Substitutions in an antibody against the PLEKHB1 PH domain

The target is the PH domain of human pleckstrin homology domain-containing family B member 1.

Target sequence: ALVRGGWLWRQSSILRRWKRNWFALWLDGTLGYYHDETAQDEEDRVLIHFNVRDIKIGPECHDVQPPEGRSRDGLLTVNLREGGRLHLCAETKDDALAWKTALLEANS

Starting antibody Fv, numbered sequentially along each chain: VH: EVQLVQSGAEVKKPGSSVKVSCKASGGSFSRYIISWVRQAPGQGLEWMGGINPDEGGTNYAQKFQGRVTITADESTSTAYMELSSLRSEDTAVYYCARQRTGRNSVPSWGQGTLVTVSS VL: NFMLTQPHSVSESPGKTVTISCTRSSGNIAVHYLYWYQQRPGSAPTTVIYRNNKRPSGVPDRFSGSIDSSSNSASLTISGLKTEDEADYYCQSIQRILLLEVFGGGTKLTVL

Backbone model:
Amino acid sequence: ALVRGGWLWRQSSILRRWKRNWFALWLDGTLGYYHDETAQDEEDRVLIHFNVRDIKIGPECHDVQPPEGRSRDGLLTVNLREGGRLHLCAETKDDALAWKTALLEANS
Amino acid sequence: EVQLVQSGAEVKKPGSSVKVSCKASGGSFSRYIISWVRQAPGQGLEWMGGINPDEGGTNYAQKFQGRVTITADESTSTAYMELSSLRSEDTAVYYCARQRTGRNSVPSWGQGTLVTVSS
Amino acid sequence: NFMLTQPHSVSESPGKTVTISCTRSSGNIAVHYLYWYQQRPGSAPTTVIYRNNKRPSGVPDRFSGSIDSSSNSASLTISGLKTEDEADYYCQSIQRILLLEVFGGGTKLTVL
Repeated sequence: ALVRGGWLWRQSSILRRWKRNWFALWLDGTLGYYHDETAQDEEDRVLIHFNVRDIKIGPECHDVQPPEGRSRDGLLTVNLREGGRLHLCAETKDDALAWKTALLEANS
Repeated sequence: EVQLVQSGAEVKKPGSSVKVSCKASGGSFSRYIISWVRQAPGQGLEWMGGINPDEGGTNYAQKFQGRVTITADESTSTAYMELSSLRSEDTAVYYCARQRTGRNSVPSWGQGTLVTVSS
Repeated sequence: NFMLTQPHSVSESPGKTVTISCTRSSGNIAVHYLYWYQQRPGSAPTTVIYRNNKRPSGVPDRFSGSIDSSSNSASLTISGLKTEDEADYYCQSIQRILLLEVFGGGTKLTVL
């Protein structure tokens, strides 16, 4: 069952280009990202409980700039236990905070 | 469904370089990760590195960092792996593998390219 | 970094069931998708399991894959063994965010 869904900007891991993905947090604690909101074409997923070290938002986010035309307030960084990072950007500060809250609840 | 066809076998001298190609017949590299994997005689599979042409990124196994370069030409649907400063222990079959990001993400493998490094 | 450890060899009789293990040395095996490959001598590998437990088209349903977080391992199970199943089998963990891949050492399956 879907806990939270929405479009977010996601930064690619090496060239650091901003792309749009549909993100879905599922009740089982899986955060998947998909080509579109049908959630049929999964690009990858993160198991929140096992794979997430911490989550930063806005000014806490380091070594990243928001997509053109977006505020730093929308930034959200998911730091992984194995050293990778998932850099995201929401439409608004409130949306970024809502995502962080939902992800922290799944992480507990 | 899509065939990966690699360039032919090569015999190289120590200290030289080799560039192996991997062409996707009847497809493109959009939304695919291309990996290069080698297998020395009698040994297991060893990942060398990969490229995600859609996101433009590469990464290499630490063992090969500085000696390997992986590129892709989307116009010809061809990926390349170049290994420099060849040594006899680089004698191996070199495979490319392709997997789609998303649905039907089954890795498919090229036929392999034997590279023999001898003096 | 982590390693994936497989038994060097396994054997079993035709018609029986064999399980090949793939144990991750550190971290949690479930965090990345797990793949299984079959390789016959002189041939390129072919995929028999992708994304932990899915079979590509054309792979018989007697091949199955599973993940066990408690033992930090993956398993390839082949039931109804046939002599053509005799091959080397490799597990692989793929981490897409960092574009990193790790292979197990391989298991030689002998069908006696």

All structures, and all effects on binding, are computed rather than measured.

How is binding affected by heavy T58V, heavy R103K and light I97L?

Prediction: Negatively, so the starting design remains the incumbent, or best so far. Heavy 103 trades its backbone hydrogen bond and packing with target D41 for contact with Q40, while heavy 58 still grazes target I14. Light 97 adds packing against target L86, but light V31 loses its backbone bond to target R45. No single substitution can be blamed.

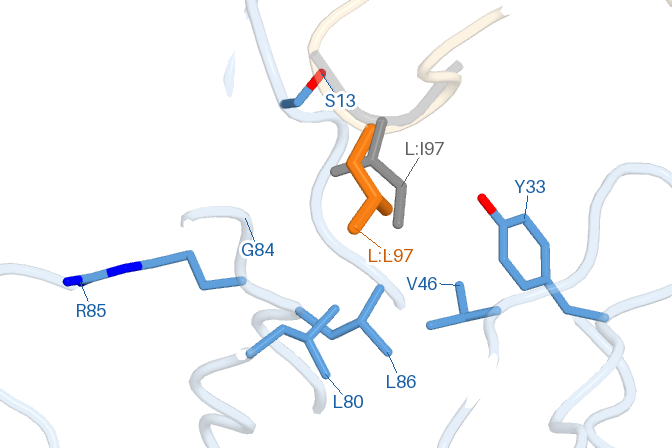
Light I97L near target S13 and L86, with the old side chain gray, the new one orange and target residues blue. Throughout, dashed lines are the polar contacts of just the one model drawn; only those that persist from model to model count as bonds in the text.

What is the impact of light R96L on binding strength?

Prediction: It decreases sharply. The arginine hydrogen-bonds to the backbone of target E43, which a leucine side chain cannot do, and the candidate has no reliable docking position. That bond may matter in this particular sequence.

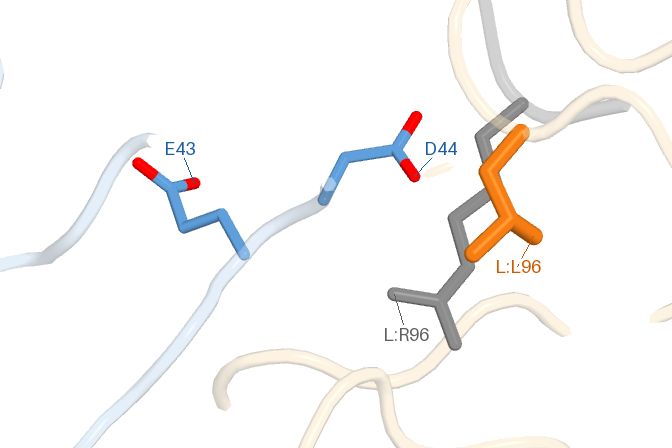
Light R96L beside target E43 and D44.

Would heavy G102R tighten or loosen the grip on the target?

Prediction: Neither, likely, and the incumbent stays. The glycine skims target D41, E42 and E43, whereas the arginine lies near the like-charged target K19. A salt bridge to target D41 passes from heavy R31 to heavy R103, so gains and losses may cancel.

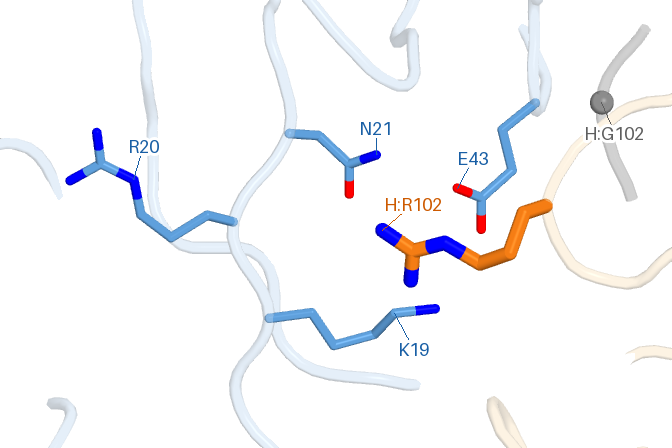
Heavy G102R near target K19 and E43, with the old binder laid onto the new pose.

With light R51Y, does the binder become less sticky?

Prediction: Yes, less sticky. The CDR-L2 arginine forms a salt bridge with target E42 and hydrogen-bonds to its backbone. Tyrosine keeps no stable contact, suggesting that this acidic patch prefers a long, positive side chain.

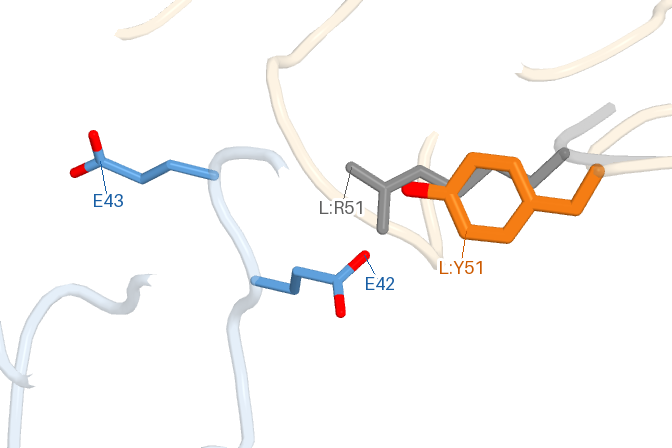
Light R51Y beside target E42 and E43.

Should heavy G56A, heavy G102I and light N28R boost binding?

Prediction: No, expect a steep decline. In the incumbent, light N28 rests against target F50, heavy G56 brushes target L15, and heavy G102 skims target D41 to E43. The candidate cannot be placed with confidence, leaving the cause unresolved.

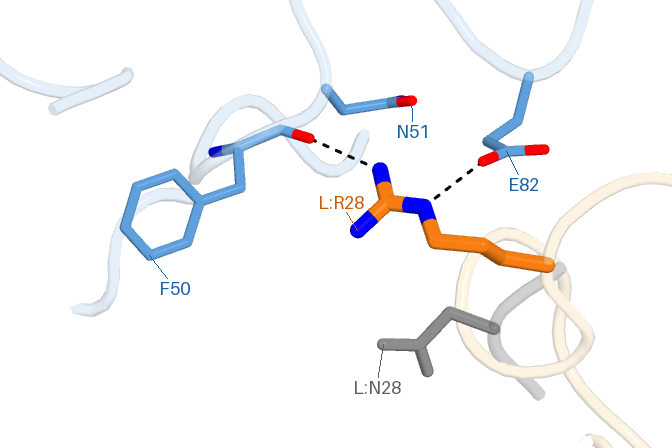
Light N28R near target F50, N51 and E82.

How does light A30G affect binding?

Prediction: Very negatively. The alanine makes a backbone hydrogen bond to target R45, and no dependable complex emerges without it. Glycine could form the same bond, so added flexibility in CDR-L1 is a possible cause.

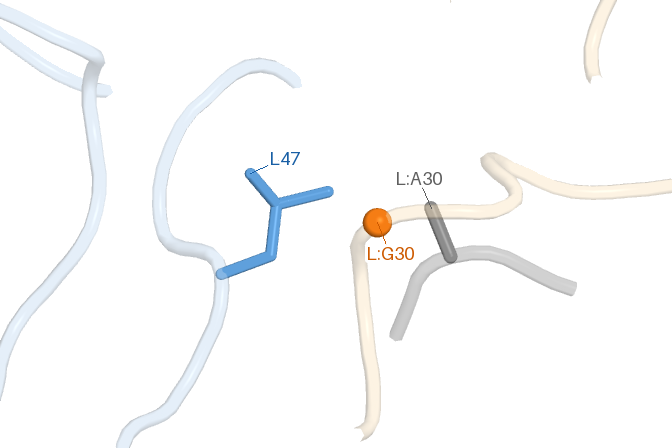
Light A30G beside target L47.

What do heavy T58A, T101I and R103K do to binding strength?

Prediction: It increases greatly, and this candidate becomes the incumbent. In CDR-H3, T101 hardly reaches target D41 and E42, whereas the larger isoleucine lies against target E43. Heavy K103 preserves the backbone bond and packing with target D41, and heavy A58 still grazes target I14. Light L99 gains contact with that same I14, while light N28 leaves target F50. The added packing may help, but the credit belongs to the set.

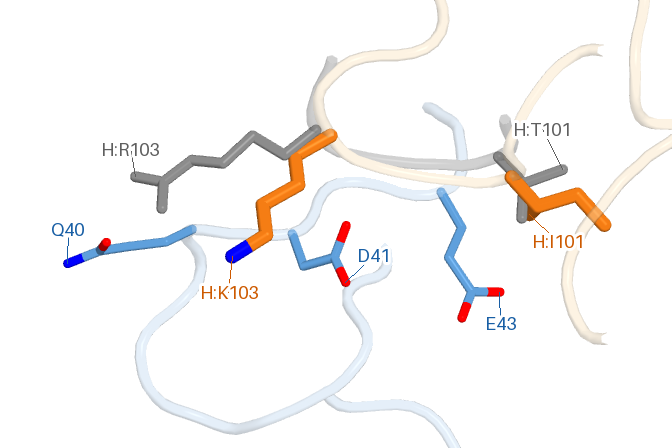
Heavy R103K and T101I near target Q40, D41 and E43.

Would heavy R31T, light N52L and light I97K tighten or loosen the grip?

Prediction: Loosen it greatly. In the incumbent, heavy R31 engages target H35 and D41, light N52 brushes target R45, and light I97 rests on target L80. The candidate docks unreliably. Placing a charged lysine in a nonpolar spot is one possible reason.

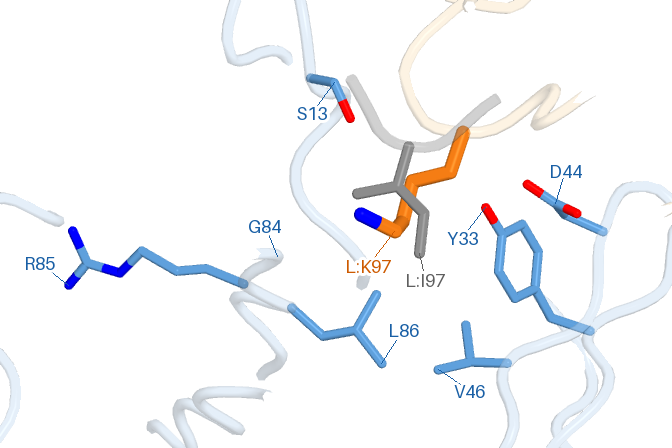
Light I97K near target S13, Y33, D44 and L86.

With heavy R31N, light R96I and light I97L, does the binder become less sticky?

Prediction: No, it becomes stickier, and all three substitutions carry forward. Heavy 31 stays against target H35 but gives up its hydrogen bond there and its salt bridge to target D41. In CDR-L3, light I96 and L97 each gain a backbone hydrogen bond to target D44, and L97 now nestles against target Y33 and D44. This closer fit may outweigh the losses, which include light R51's salt bridge. Arginine is evidently dispensable at light 96 in this setting.

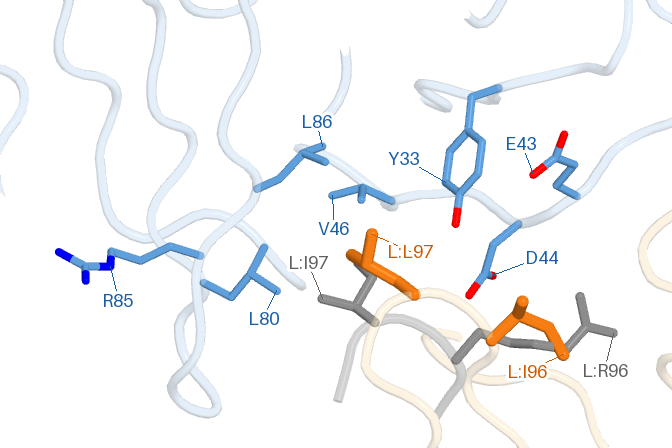
Light I97L and R96I near target Y33, E43 and D44.

Should heavy N31R, light I96L and light L98F boost binding?

Prediction: No, expect little change, so the incumbent stays. Heavy R31 regains its salt bridge to target D41, light L96 keeps the contacts with target D44, and light F98 turns glancing contacts into packing against target S13, L80, G84 and R85. Perhaps offsetting this, heavy I101 loses a backbone bond to target H35 and light L99 leaves target I14.

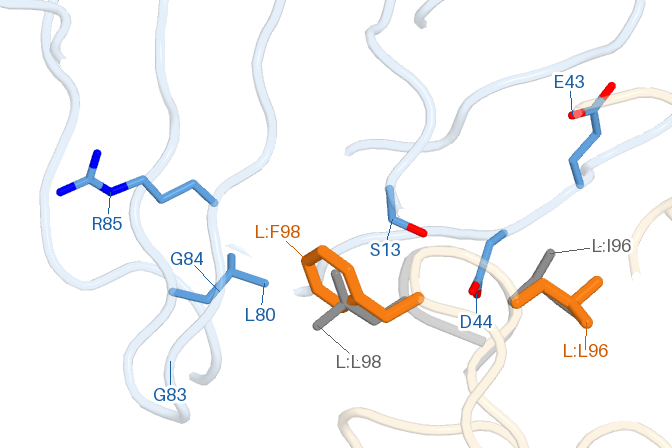
Light L98F and I96L near target S13, D44, L80 and R85.

How is binding affected by heavy E55W?

Prediction: Very negatively. This CDR-H2 glutamate forms salt bridges with target R10 and K19 and lies against S12. Bulky, neutral tryptophan cannot pair with those charges, which probably explains why no convincing complex forms.

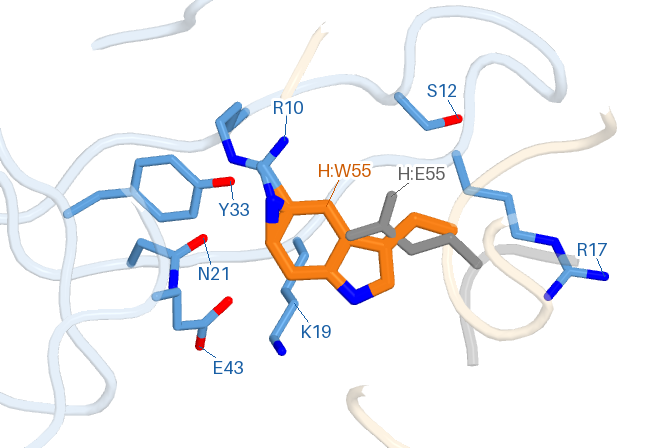
Heavy E55W near target R10, S12, R17 and K19.

What is the impact of heavy R100T, light N28W and light I96Y on binding strength?

Prediction: It decreases sharply. Threonine removes the charge that pairs with target D41, while large rings replace smaller side chains resting on target F50 and D44. Lost attraction or crowding could be responsible, but the modelled complex is too uncertain to tell.

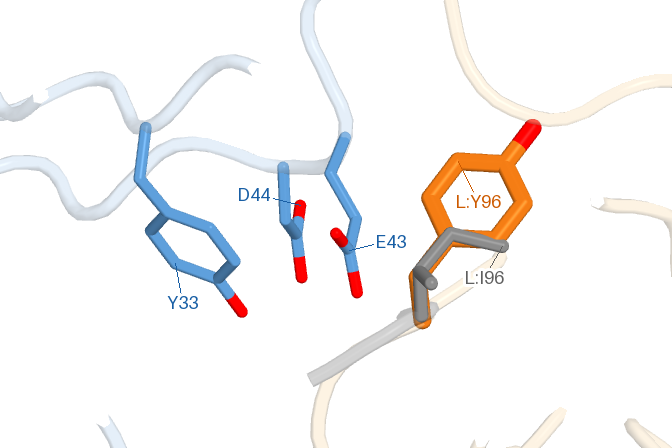
Light I96Y near target Y33, E43 and D44.

Would light L97I tighten or loosen the grip?

Prediction: Loosen it. Both isomers make backbone bonds to target S13 and D44 and press against Y33 and D44, so the contacts do not explain the difference. The reversal does show that leucine is favored here in the incumbent.

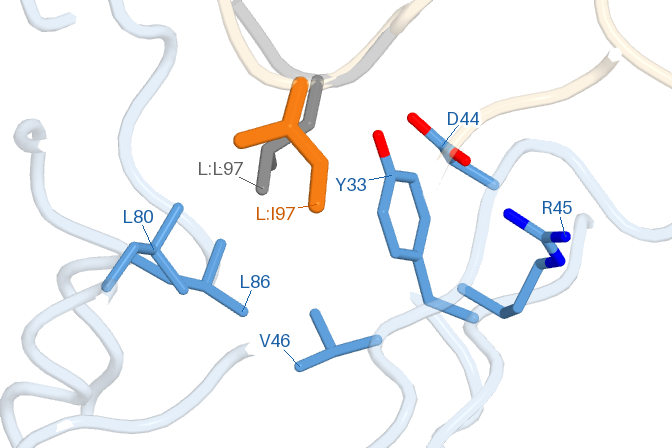
Light L97I near target Y33, D44 and L86.

With light R51Y in the present incumbent, does the binder become less sticky?

Prediction: Yes, far less sticky. The arginine now hydrogen-bonds to the backbones of target E42 and E43, and tyrosine leaves the docking uncertain. Since there is no salt bridge to lose this time, those hydrogen bonds appear valuable in themselves.

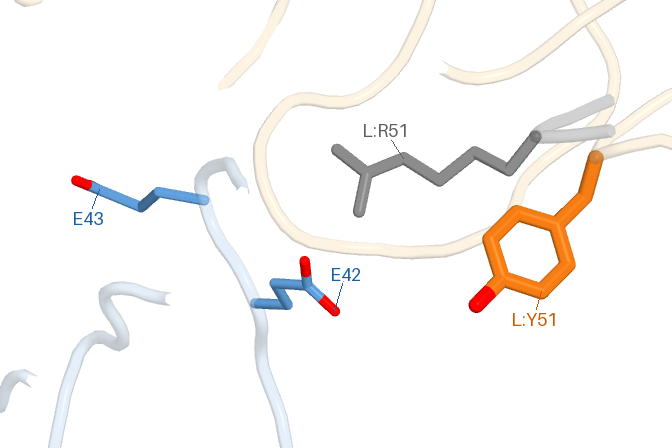
Light R51Y beside target E42 and E43.

Should heavy G57F boost binding?

Prediction: No, expect a large decline. Glycine only grazes target I14 and L15, while phenylalanine lies against both and against S12. However, nearby heavy E55 loses its salt bridge and packing with target K19, apparently a greater cost than the ring can repay.

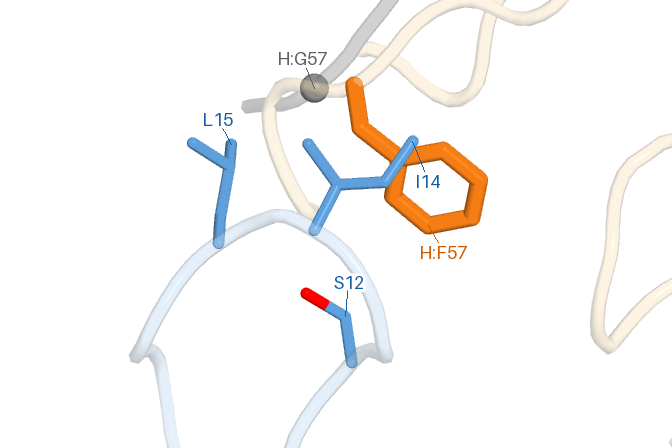
Heavy G57F near target S12, I14 and L15.

How do heavy E55N, heavy A58D and light I96H affect binding?

Prediction: Very negatively. Asparagine removes the charge facing target R10 and K19, aspartate adds one near nonpolar target I14, and histidine replaces the isoleucine against target D44. No trustworthy arrangement results. The lost salt bridges are a plausible cause, though not an isolated one.

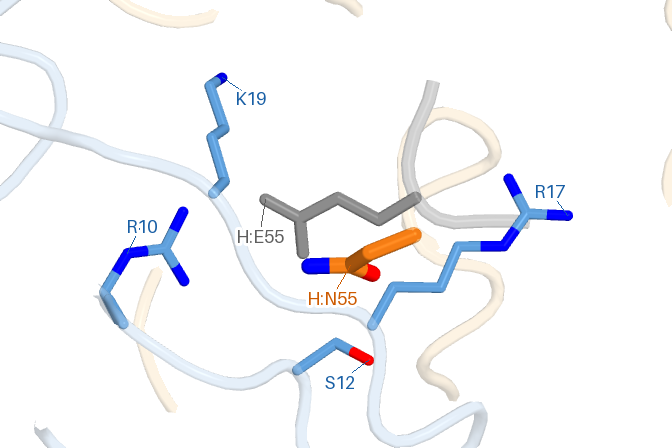
Heavy E55N near target R10, S12, R17 and K19.

What does light L98F alone do to binding strength?

Prediction: It increases, and the candidate becomes the incumbent. Leucine scarcely reaches target S13, L80, G84 and R85, while the broader ring settles against them, probably filling the space better. This suggests that heavy N31R, light I96L or both mask the benefit in the earlier combination.

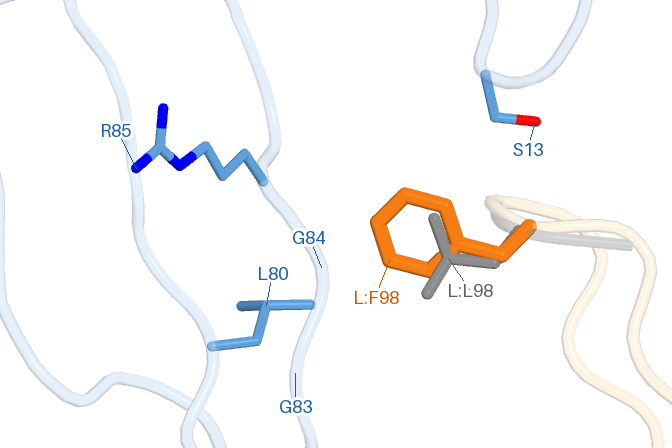
Light L98F near target S13, L80, G84 and R85.

This candidate is the best overall and is predicted to bind far better than the start. It carries heavy R31N, T58A, T101I and R103K, with light R96I, I97L and L98F.

Final sequence: VH: EVQLVQSGAEVKKPGSSVKVSCKASGGSFSNYIISWVRQAPGQGLEWMGGINPDEGGANYAQKFQGRVTITADESTSTAYMELSSLRSEDTAVYYCARQRIGKNSVPSWGQGTLVTVSS VL: NFMLTQPHSVSESPGKTVTISCTRSSGNIAVHYLYWYQQRPGSAPTTVIYRNNKRPSGVPDRFSGSIDSSSNSASLTISGLKTEDEADYYCQSIQILFLLEVFGGGTKLTVL

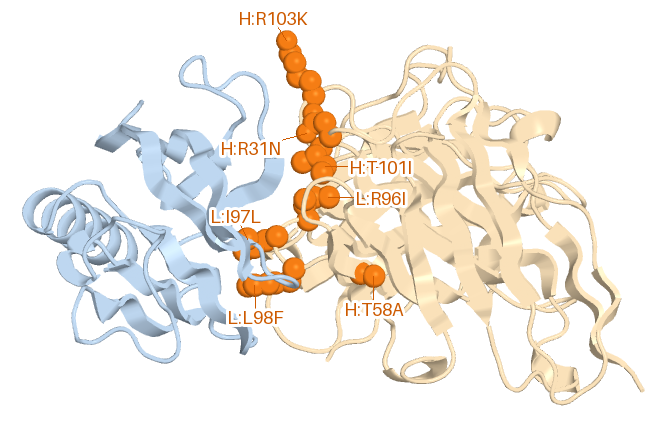
The final complex, with the target pale blue, the binder pale orange and side chains that differ from the start as orange spheres.

The predictions favor a binder that matches the target's charged patches: glutamate at heavy 55 for target R10 and K19, and arginine at light 51 for the backbone of target E42 and E43. Heavy R100 and light R24 also pair with target D41 and E82, respectively, though neither is tested alone.

They also favor nonpolar side chains on loops that hydrogen-bond through their backbones. Leucine at light 97, against target Y33, and phenylalanine at light 98, against target L80 and G84, have direct support, as does alanine over glycine at light 30. Isoleucines at light 96 and heavy 101, against target D44 and E43, are supported only within combinations.

The predictions disfavor aromatic replacements at heavy 55, heavy 57 and light 51. Extra bulk appears useful where it firms up a glancing contact, provided it leaves the neighboring salt bridges and hydrogen bonds intact.